# A nanobody against G10 protein, replacement by replacement

Our starting design is a 122-residue nanobody, resting its three CDR loops and some framework against a mostly helical face of eukaryotic G10 protein. The structures and binding effects we discuss all come from prediction, not measurement.

Target sequence: MPRIRTTQTRPPPEGFEEIEPILEEYETKMRDAENETHEGKRKAESVWPIMRITHMRSRYIYDLFYKREAISRELYEWLLEQKYADAALIAKWKRLDAHLWNAYIALD

Starting nanobody: QVQLVESGGGLVQAGGSLRLSCAASGSIFGIFLYGWYRQAPGKQRELVAVIFYGGETYYADSVEGRSTISSDNAKNTVYLQLSSLKPEDTAVYYCNAVKMSSLNTPDEEEYWGQGTQVTVSS

The two are predicted to dock like this:
Amino acid sequence: MPRIRTTQTRPPPEGFEEIEPILEEYETKMRDAENETHEGKRKAESVWPIMRITHMRSRYIYDLFYKREAISRELYEWLLEQKYADAALIAKWKRLDAHLWNAYIALD
Amino acid sequence: QVQLVESGGGLVQAGGSLRLSCAASGSIFGIFLYGWYRQAPGKQRELVAVIFYGGETYYADSVEGRSTISSDNAKNTVYLQLSSLKPEDTAVYYCNAVKMSSLNTPDEEEYWGQGTQVTVSS
Repeated sequence: MPRIRTTQTRPPPEGFEEIEPILEEYETKMRDAENETHEGKRKAESVWPIMRITHMRSRYIYDLFYKREAISRELYEWLLEQKYADAALIAKWKRLDAHLWNAYIALD
Repeated sequence: QVQLVESGGGLVQAGGSLRLSCAASGSIFGIFLYGWYRQAPGKQRELVAVIFYGGETYYADSVEGRSTISSDNAKNTVYLQLSSLKPEDTAVYYCNAVKMSSLNTPDEEEYWGQGTQVTVSS
């Protein structure tokens, strides 16, 4: 549904080209899930595949920036502005992972 | 590489309750999305409940209000509490895990347990 970029934005920052194919695969999965007919039809059952894909895409971007340090802050912030990831999920994950991080990093 | 083992199924009278457990083991590092599905004879497997990392949950309409999914991350175990059981709930219940931390591909690593039988008598 929300295919239209809502911002009159600057071109994508450097590095977008390397991850664009994977983001397009997520977009294709999202489109396919939106087009599927669900026999029996419940709201939860119709929404679940879309939510699953949104969580996975958001986690991919979170991991790229926070865990793998594979993209710049400029690209990361641009991806959030363009709604490639759910900022509320990422904020929650930052808190959860920081708790576990403190436990594991204490070994060093 | 991830193994899922369900337990807690059995025979129960209509109106009764059961708690199903799913223990995860093996290469369980990372973030997983856990779910319970069920399949009655001659029917398609259907979603029952899902729990996301961080605790957000979703339920199929047929079990909403009568089920609770929860997780104990320290034990790598996911639970499904079923109550007010009906004969229509009779099925094999499967635990499902999907690894969320994709590296370079959106392909999902998905794992299934062997299932546990729940039978609800009239």

Numbering runs sequentially along each chain, without an antibody scheme. The binder's CDR2 covers the target's Trp48, Met51 and His55 and reaches Trp93, while CDR3 stretches past Arg52 toward Tyr26 and Arg68. We compare each mutant with the baseline, the best design so far.

## 1. G54K and Y58I

In CDR2, Gly54 grazes the target's Lys92 and Leu96, and Tyr58 rests on its Met51. Introduced together, G54K and Y58I are a large predicted setback for binding. No reliable pose emerges, so we cannot say which is responsible.

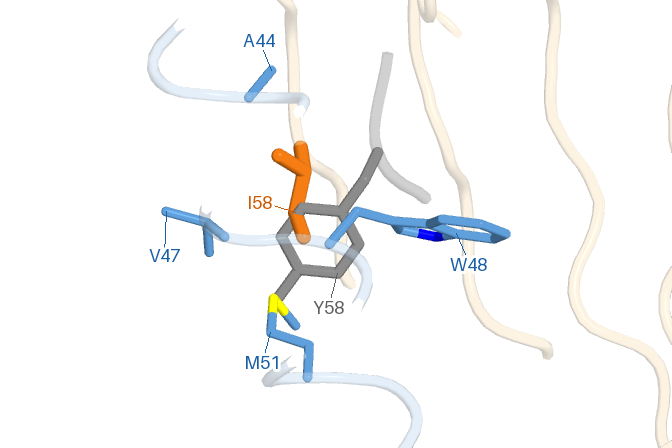
Y58I near the target's Ala44, Val47, Trp48 and Met51, with the old side chain gray, the new one orange and target residues blue. In every panel, a dashed line is a polar contact in that particular model; only those that persist from model to model count as bonds in the text.

## 2. V50H and S102Q

Val50 in CDR2 sits against the target's Trp48; Ser102 in CDR3 brushes its Tyr60, Asp63 and Arg68. This pair seems to hurt predicted binding. The mutant's placement is uncertain, though polar histidine may be a poor substitute for valine against tryptophan.

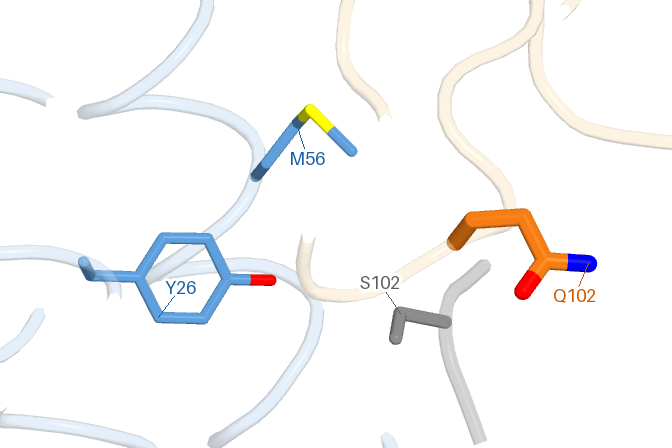
S102Q with the target's Tyr26 and Met56.

## 3. L33I and L103G

Leu33 in CDR1 leans on the target's Trp48 and Arg52, and Leu103 in CDR3 hydrogen-bonds through its backbone to the target's Arg68. It seems this mutant binds more strongly in the model, and it becomes the baseline. Ile33 only skims the target's Trp48, Arg52 and His55, while Gly103 keeps the backbone bond, which needs no side chain. These contacts don't explain the gain.

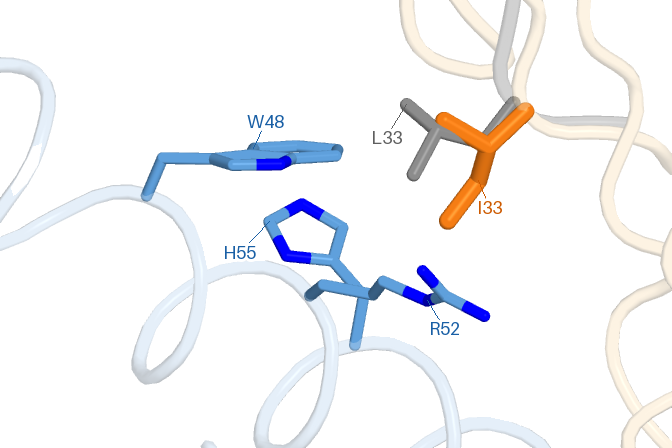
L33I with the target's Trp48, Arg52 and His55.

## 4. Y58R and E110K

Tyr58 touches the target's Met51, and Glu110 in CDR3 forms a salt bridge with its Arg52. There is reason to expect that these replacements make binding much weaker. The mutant finds no dependable pose. Charge reversal beside arginine, or a charge against methionine, could each be costly.

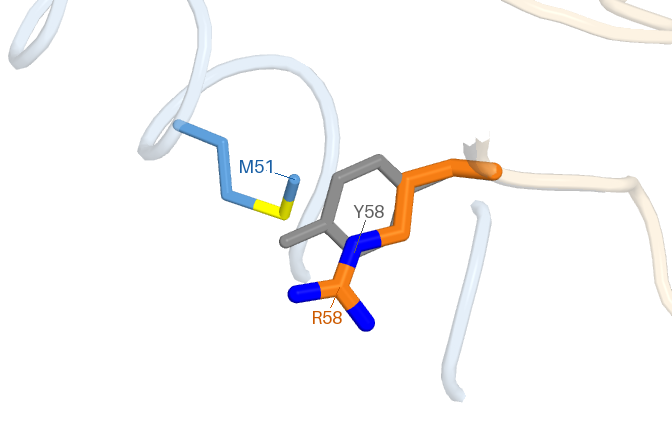
Y58R, overlaid on the earlier pose, with the target's Met51.

## 5. Y58F

Now Tyr58, against the target's Met51, loses just its hydroxyl. For predicted binding, Y58F is beneficial, and we carry it forward. Phe58 contacts the target's Ala44, Val47, Trp48 and Met51, and framework Asp61 gains a hydrogen bond to the backbone of the target's Lys43. A purely nonpolar ring probably settles better into this greasy patch.

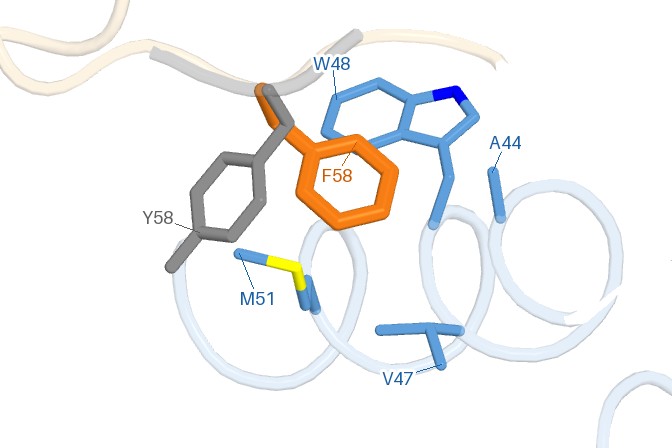
Y58F with the target's Ala44, Val47, Trp48 and Met51.

## 6. F52Y

Phe52 in CDR2 lies against the target's Trp48, Met51 and His55. Introduced into this binder, F52Y is a large setback for computed binding. Tyrosine keeps those neighbors, but the binder's Asp61 loses its new hydrogen bond. Perhaps the hydroxyl is awkward to bury, though the contacts hardly explain so large a drop.

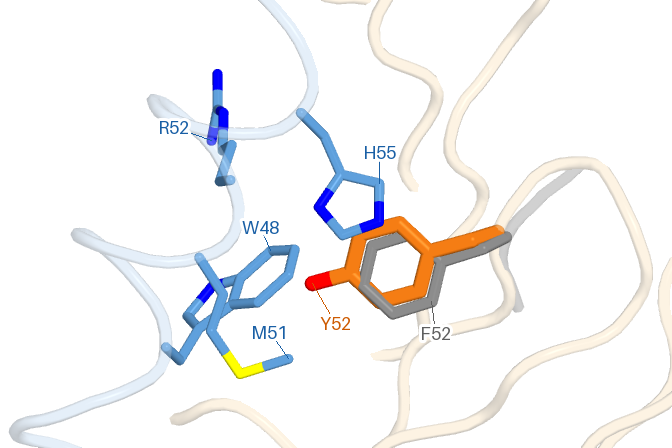
F52Y with the target's Trp48, Met51, Arg52 and His55.

## 7. P106L

Pro106 in CDR3 rests on the target's Tyr26 and Lys29. P106L seems not to matter for predicted binding, so proline stays. Leucine meets the target's Ile22 instead; the binder's Ile33 gains contact with the target's Trp48, while its Asp61 bond disappears. Gains and losses may simply cancel.

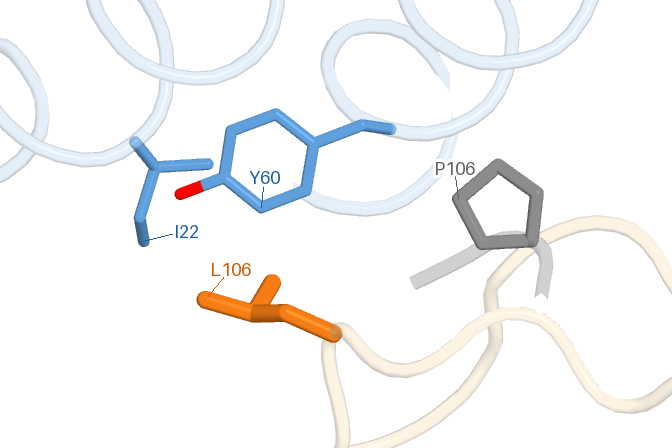
P106L with the target's Ile22 and Tyr60, the old binder overlaid on the new pose.

## 8. V50Y

Val50 is tucked against the target's Trp48. It seems the V50Y mutant binds less strongly than the baseline in the model. Tyr50 still touches that tryptophan, but the binder's Phe52 and Phe58 lose contact with it, as does Tyr37, which hydrogen-bonded to it. The bigger ring probably crowds them out.

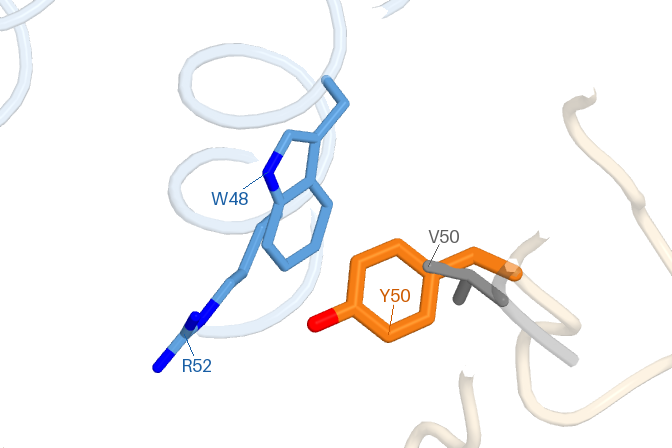
V50Y with the target's Trp48 and Arg52.

## 9. F52N and S102Y

Phe52 covers the target's Trp48, Met51 and His55, while Ser102 just reaches its Arg68. There is reason to expect that this pair makes binding far weaker. No trustworthy pose results. Losing the ring at 52 is a plausible cause, but we cannot separate the replacements.

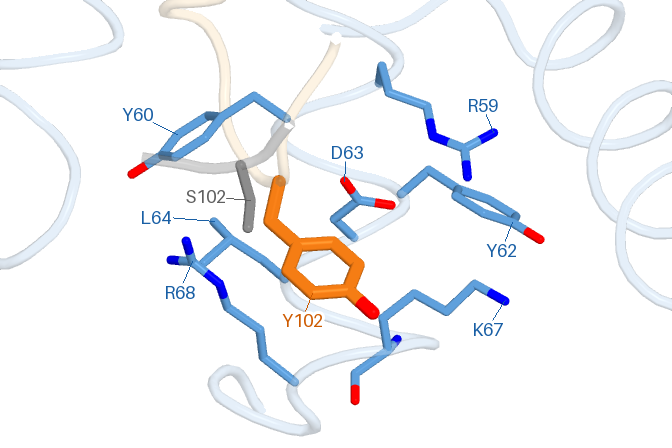
S102Y, overlaid on the earlier pose, near the target's Tyr60, Asp63, Leu64 and Arg68.

## 10. M100F and P106R

In CDR3, Met100 touches the target's Met56, Arg59 and Trp93, and Pro106 its Tyr26 and Lys29. For predicted binding, the combination is detrimental. Phe100 keeps the target's Met56 and Arg59 but misses Trp93, and Arg106 finds no lasting partner. The binder's Tyr37 also loses its hydrogen bond. Any of these losses could contribute.

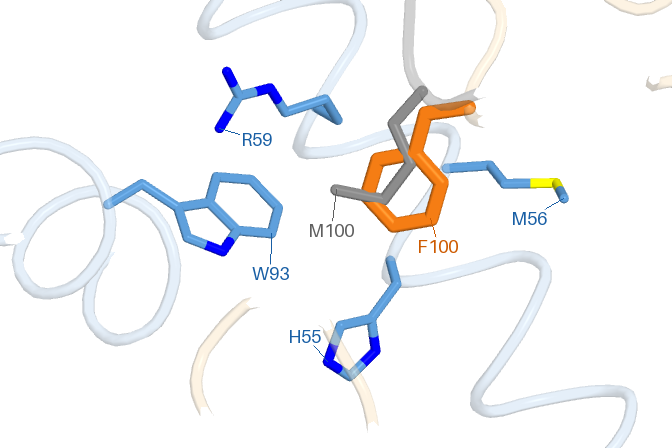
M100F with the target's His55, Met56, Arg59 and Trp93.

## 11. P106A

Pro106, on the target's Tyr26 and Lys29, now becomes alanine. Introduced into this binder, P106A is a predicted improvement and joins the baseline. Ala106 nestles against the target's Glu25 and Tyr26. Farther off, the binder's Leu47 reaches the target's Ala44, and its Phe58 and Asp61 reach the target's Lys43. A small residue may let the whole nanobody seat better.

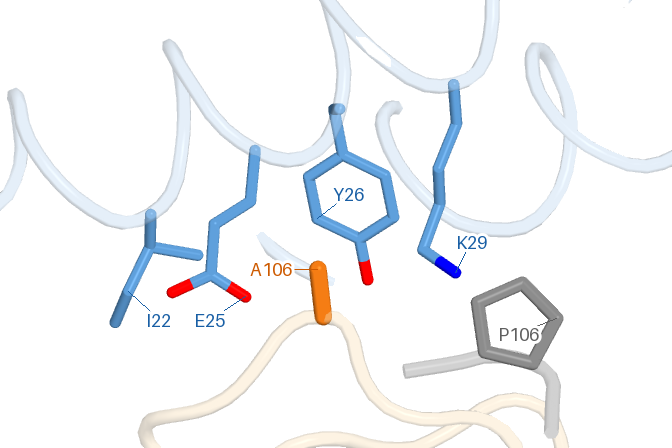
P106A with the target's Ile22, Glu25, Tyr26 and Lys29, the old binder overlaid on the new pose.

## 12. Y53I

Tyr53 in CDR2 lies on the target's Trp93 and Leu96 and hydrogen-bonds to its Asp97. Y53I seems to hurt predicted binding badly. Isoleucine touches the target's Arg59 and Trp93, but neither Leu96 nor Asp97, and the framework contacts just gained vanish. The site apparently wants tyrosine's reach and polar tip.

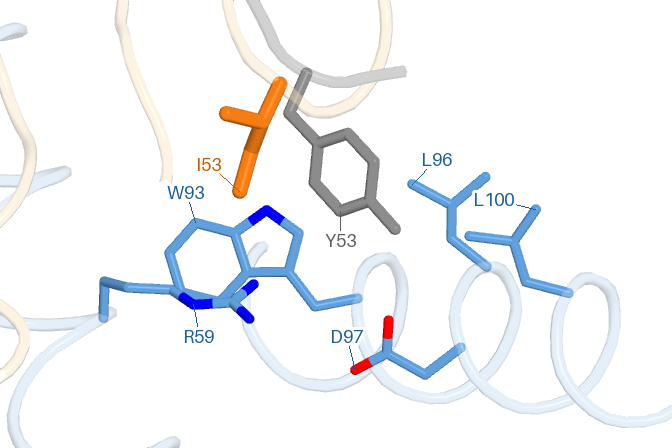
Y53I with the target's Arg59, Trp93, Leu96 and Asp97.

## 13. F52P and Y53N

Phe52 contacts the target's Trp48, Met51 and His55; Tyr53 its Trp93, Leu96 and Asp97. In the model, this mutant seems to bind far less strongly than the baseline. Pro52 misses the target's Met51, and Asn53 keeps only a backbone hydrogen bond with its Trp93. Removing both rings probably strips away too much packing.

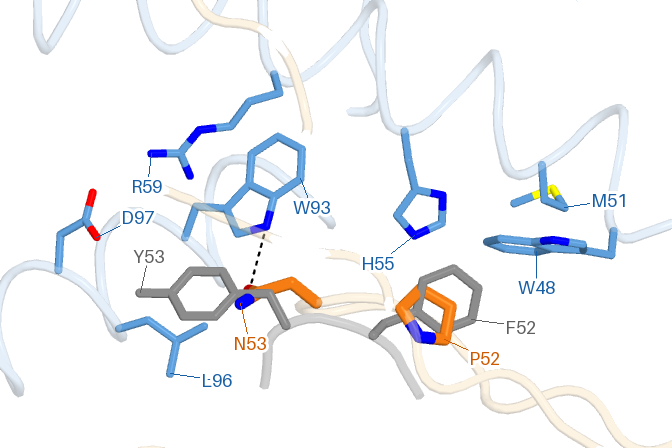
F52P and Y53N with the target's Trp48, Met51, His55, Trp93 and Asp97.

## 14. F58W and A106N

Phe58 spans the target's Lys43, Ala44, Val47, Trp48 and Met51, while Ala106 meets its Glu25 and Tyr26. There is reason to expect much weaker binding from this pair. Trp58 hydrogen-bonds to the backbone of the target's Ala44 but leaves Lys43 and Val47, and Asn106 merely grazes its Lys29. The binder's Asp61 also loses a salt bridge. Either side chain may be too bulky.

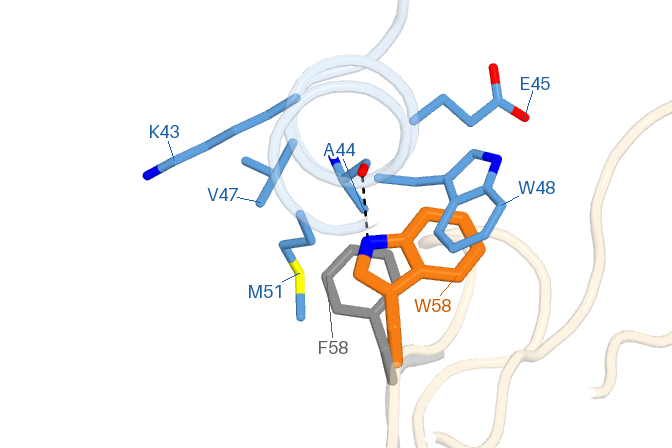
F58W with the target's Lys43, Ala44, Val47, Trp48 and Met51.

## 15. V50F and F52Q

Val50 and Phe52 share the target's Trp48, with Phe52 also on its Met51 and His55. For predicted binding, these replacements are strongly detrimental. The pose is unresolved, but crowding at 50 and a missing ring at 52 would both fit earlier mutants.

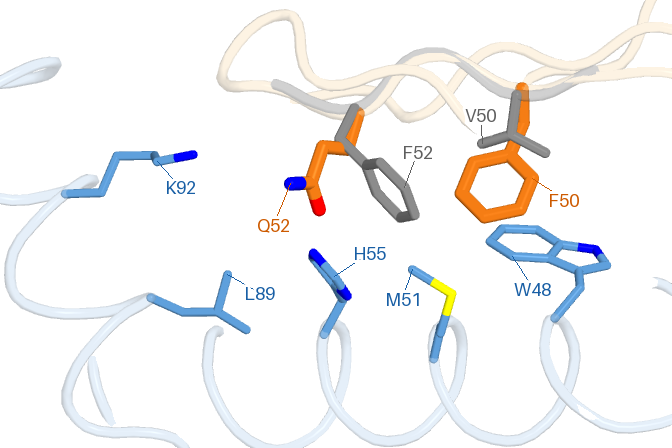
V50F and F52Q, overlaid on the earlier pose, with the target's Trp48, Met51 and His55.

## 16. Y53S and N104D

Tyr53 joins the target's Trp93, Leu96 and Asp97, and Asn104 in CDR3 hydrogen-bonds to its Arg68. Introduced together, Y53S and N104D are a major predicted setback. Ser53 only hydrogen-bonds to the target's Trp93, while Asp104 forms a salt bridge with its Arg68. Given Y53I, the lost tyrosine is the likelier cause.

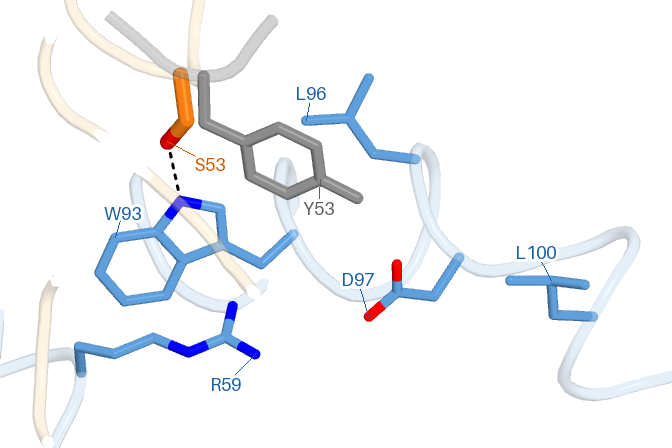
Y53S with the target's Trp93, Leu96 and Asp97.

## 17. F32L

Phe32 in CDR1 has no consistent target contact. F32L seems not to matter for computed binding, and the baseline stands. Leu32 reaches the target's Met56 and Arg59, while the binder's Met100 and Asn104 leave the target's Trp93 and Arg68, respectively, for its Tyr60. The rearrangement looks like an even trade.

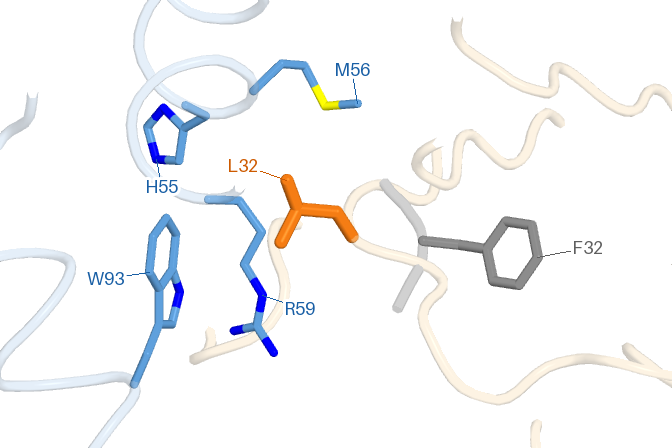
F32L with the target's His55, Met56, Arg59 and Trp93.

## 18. F32L and M100R

Phe32 lacks a regular partner, and Met100 touches the target's His55, Met56, Arg59 and Trp93. It seems this mutant binds more strongly in the model, so both replacements enter the baseline. Leu32 covers the target's Met56 and Arg59; Arg100 lies along its Arg59 and Tyr60 and forms a salt bridge with Asp63. Since F32L alone is neutral, arginine probably supplies the gain, at least with leucine present.

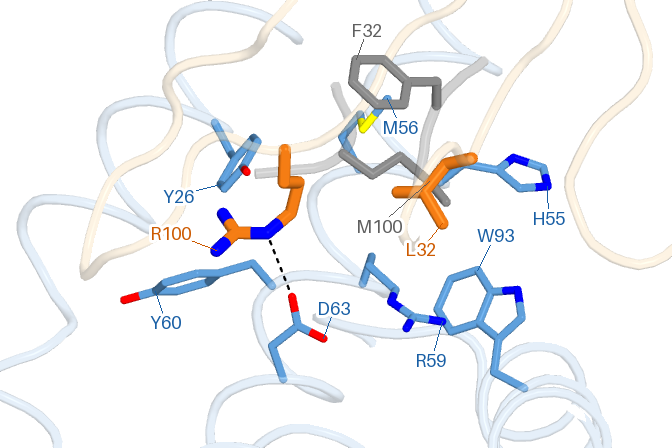
F32L and M100R with the target's Met56, Arg59, Tyr60 and Asp63.

## 19. G54E and N104P

Gly54 skims the target's Lys92 and Leu96; Asn104 touches its Ile22 and hydrogen-bonds to Tyr60 and the Glu18 backbone. There is reason to expect binding neither stronger nor weaker, and we keep the baseline. Glu54 hydrogen-bonds to the target's His55 and Trp93, while Pro104 only brushes its Ile22. Bonds gained may offset bonds lost.

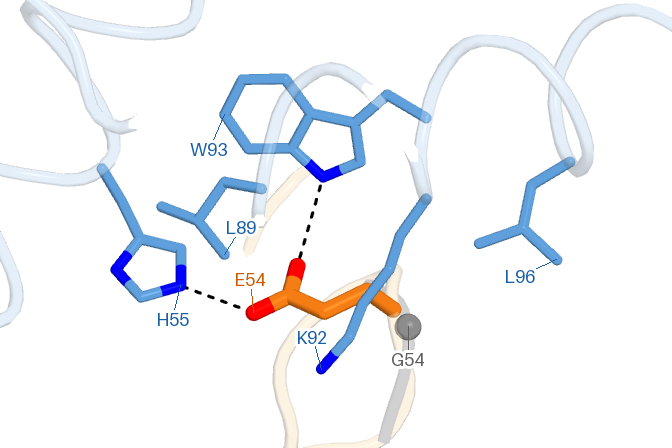
G54E with the target's His55, Leu89, Lys92 and Trp93.

## What this target wants

The best design is mutant 18, carrying F32L, L33I, Y58F, M100R, L103G and P106A. It has a confidently modelled interface and is predicted to bind far better than the start.

Final nanobody: QVQLVESGGGLVQAGGSLRLSCAASGSIFGILIYGWYRQAPGKQRELVAVIFYGGETFYADSVEGRSTISSDNAKNTVYLQLSSLKPEDTAVYYCNAVKRSSGNTADEEEYWGQGTQVTVSS

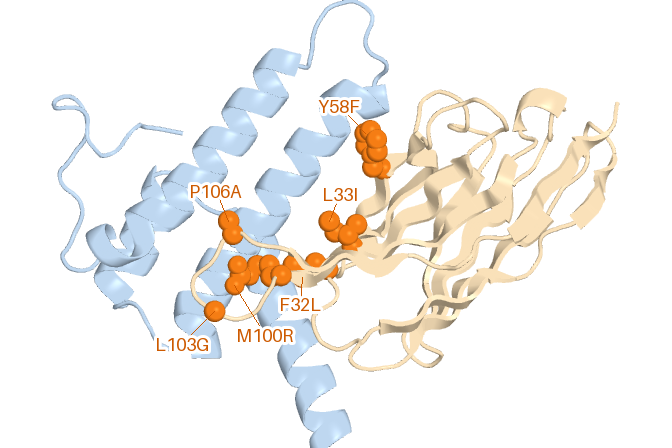
The final complex, target pale blue and binder pale orange, with side chains that differ from the start as orange spheres.

The predictions favor a snug nonpolar cluster around the target's Trp48 and Met51: compact valine at binder position 50, and phenylalanine at 52 and 58. At 53 they favor tyrosine, which packs against the target's Trp93 and Leu96 while hydrogen-bonding to its Asp97.

In CDR3, they favor small alanine at 106 and, alongside Leu32, arginine at 100 facing the target's Asp63. The binder's Glu108 and Glu110 pair with the target's Arg52, though neither is tested alone.

They argue against bulk at 50, hydroxyls on the rings at 52 and 58, and shortening the side chain at 53.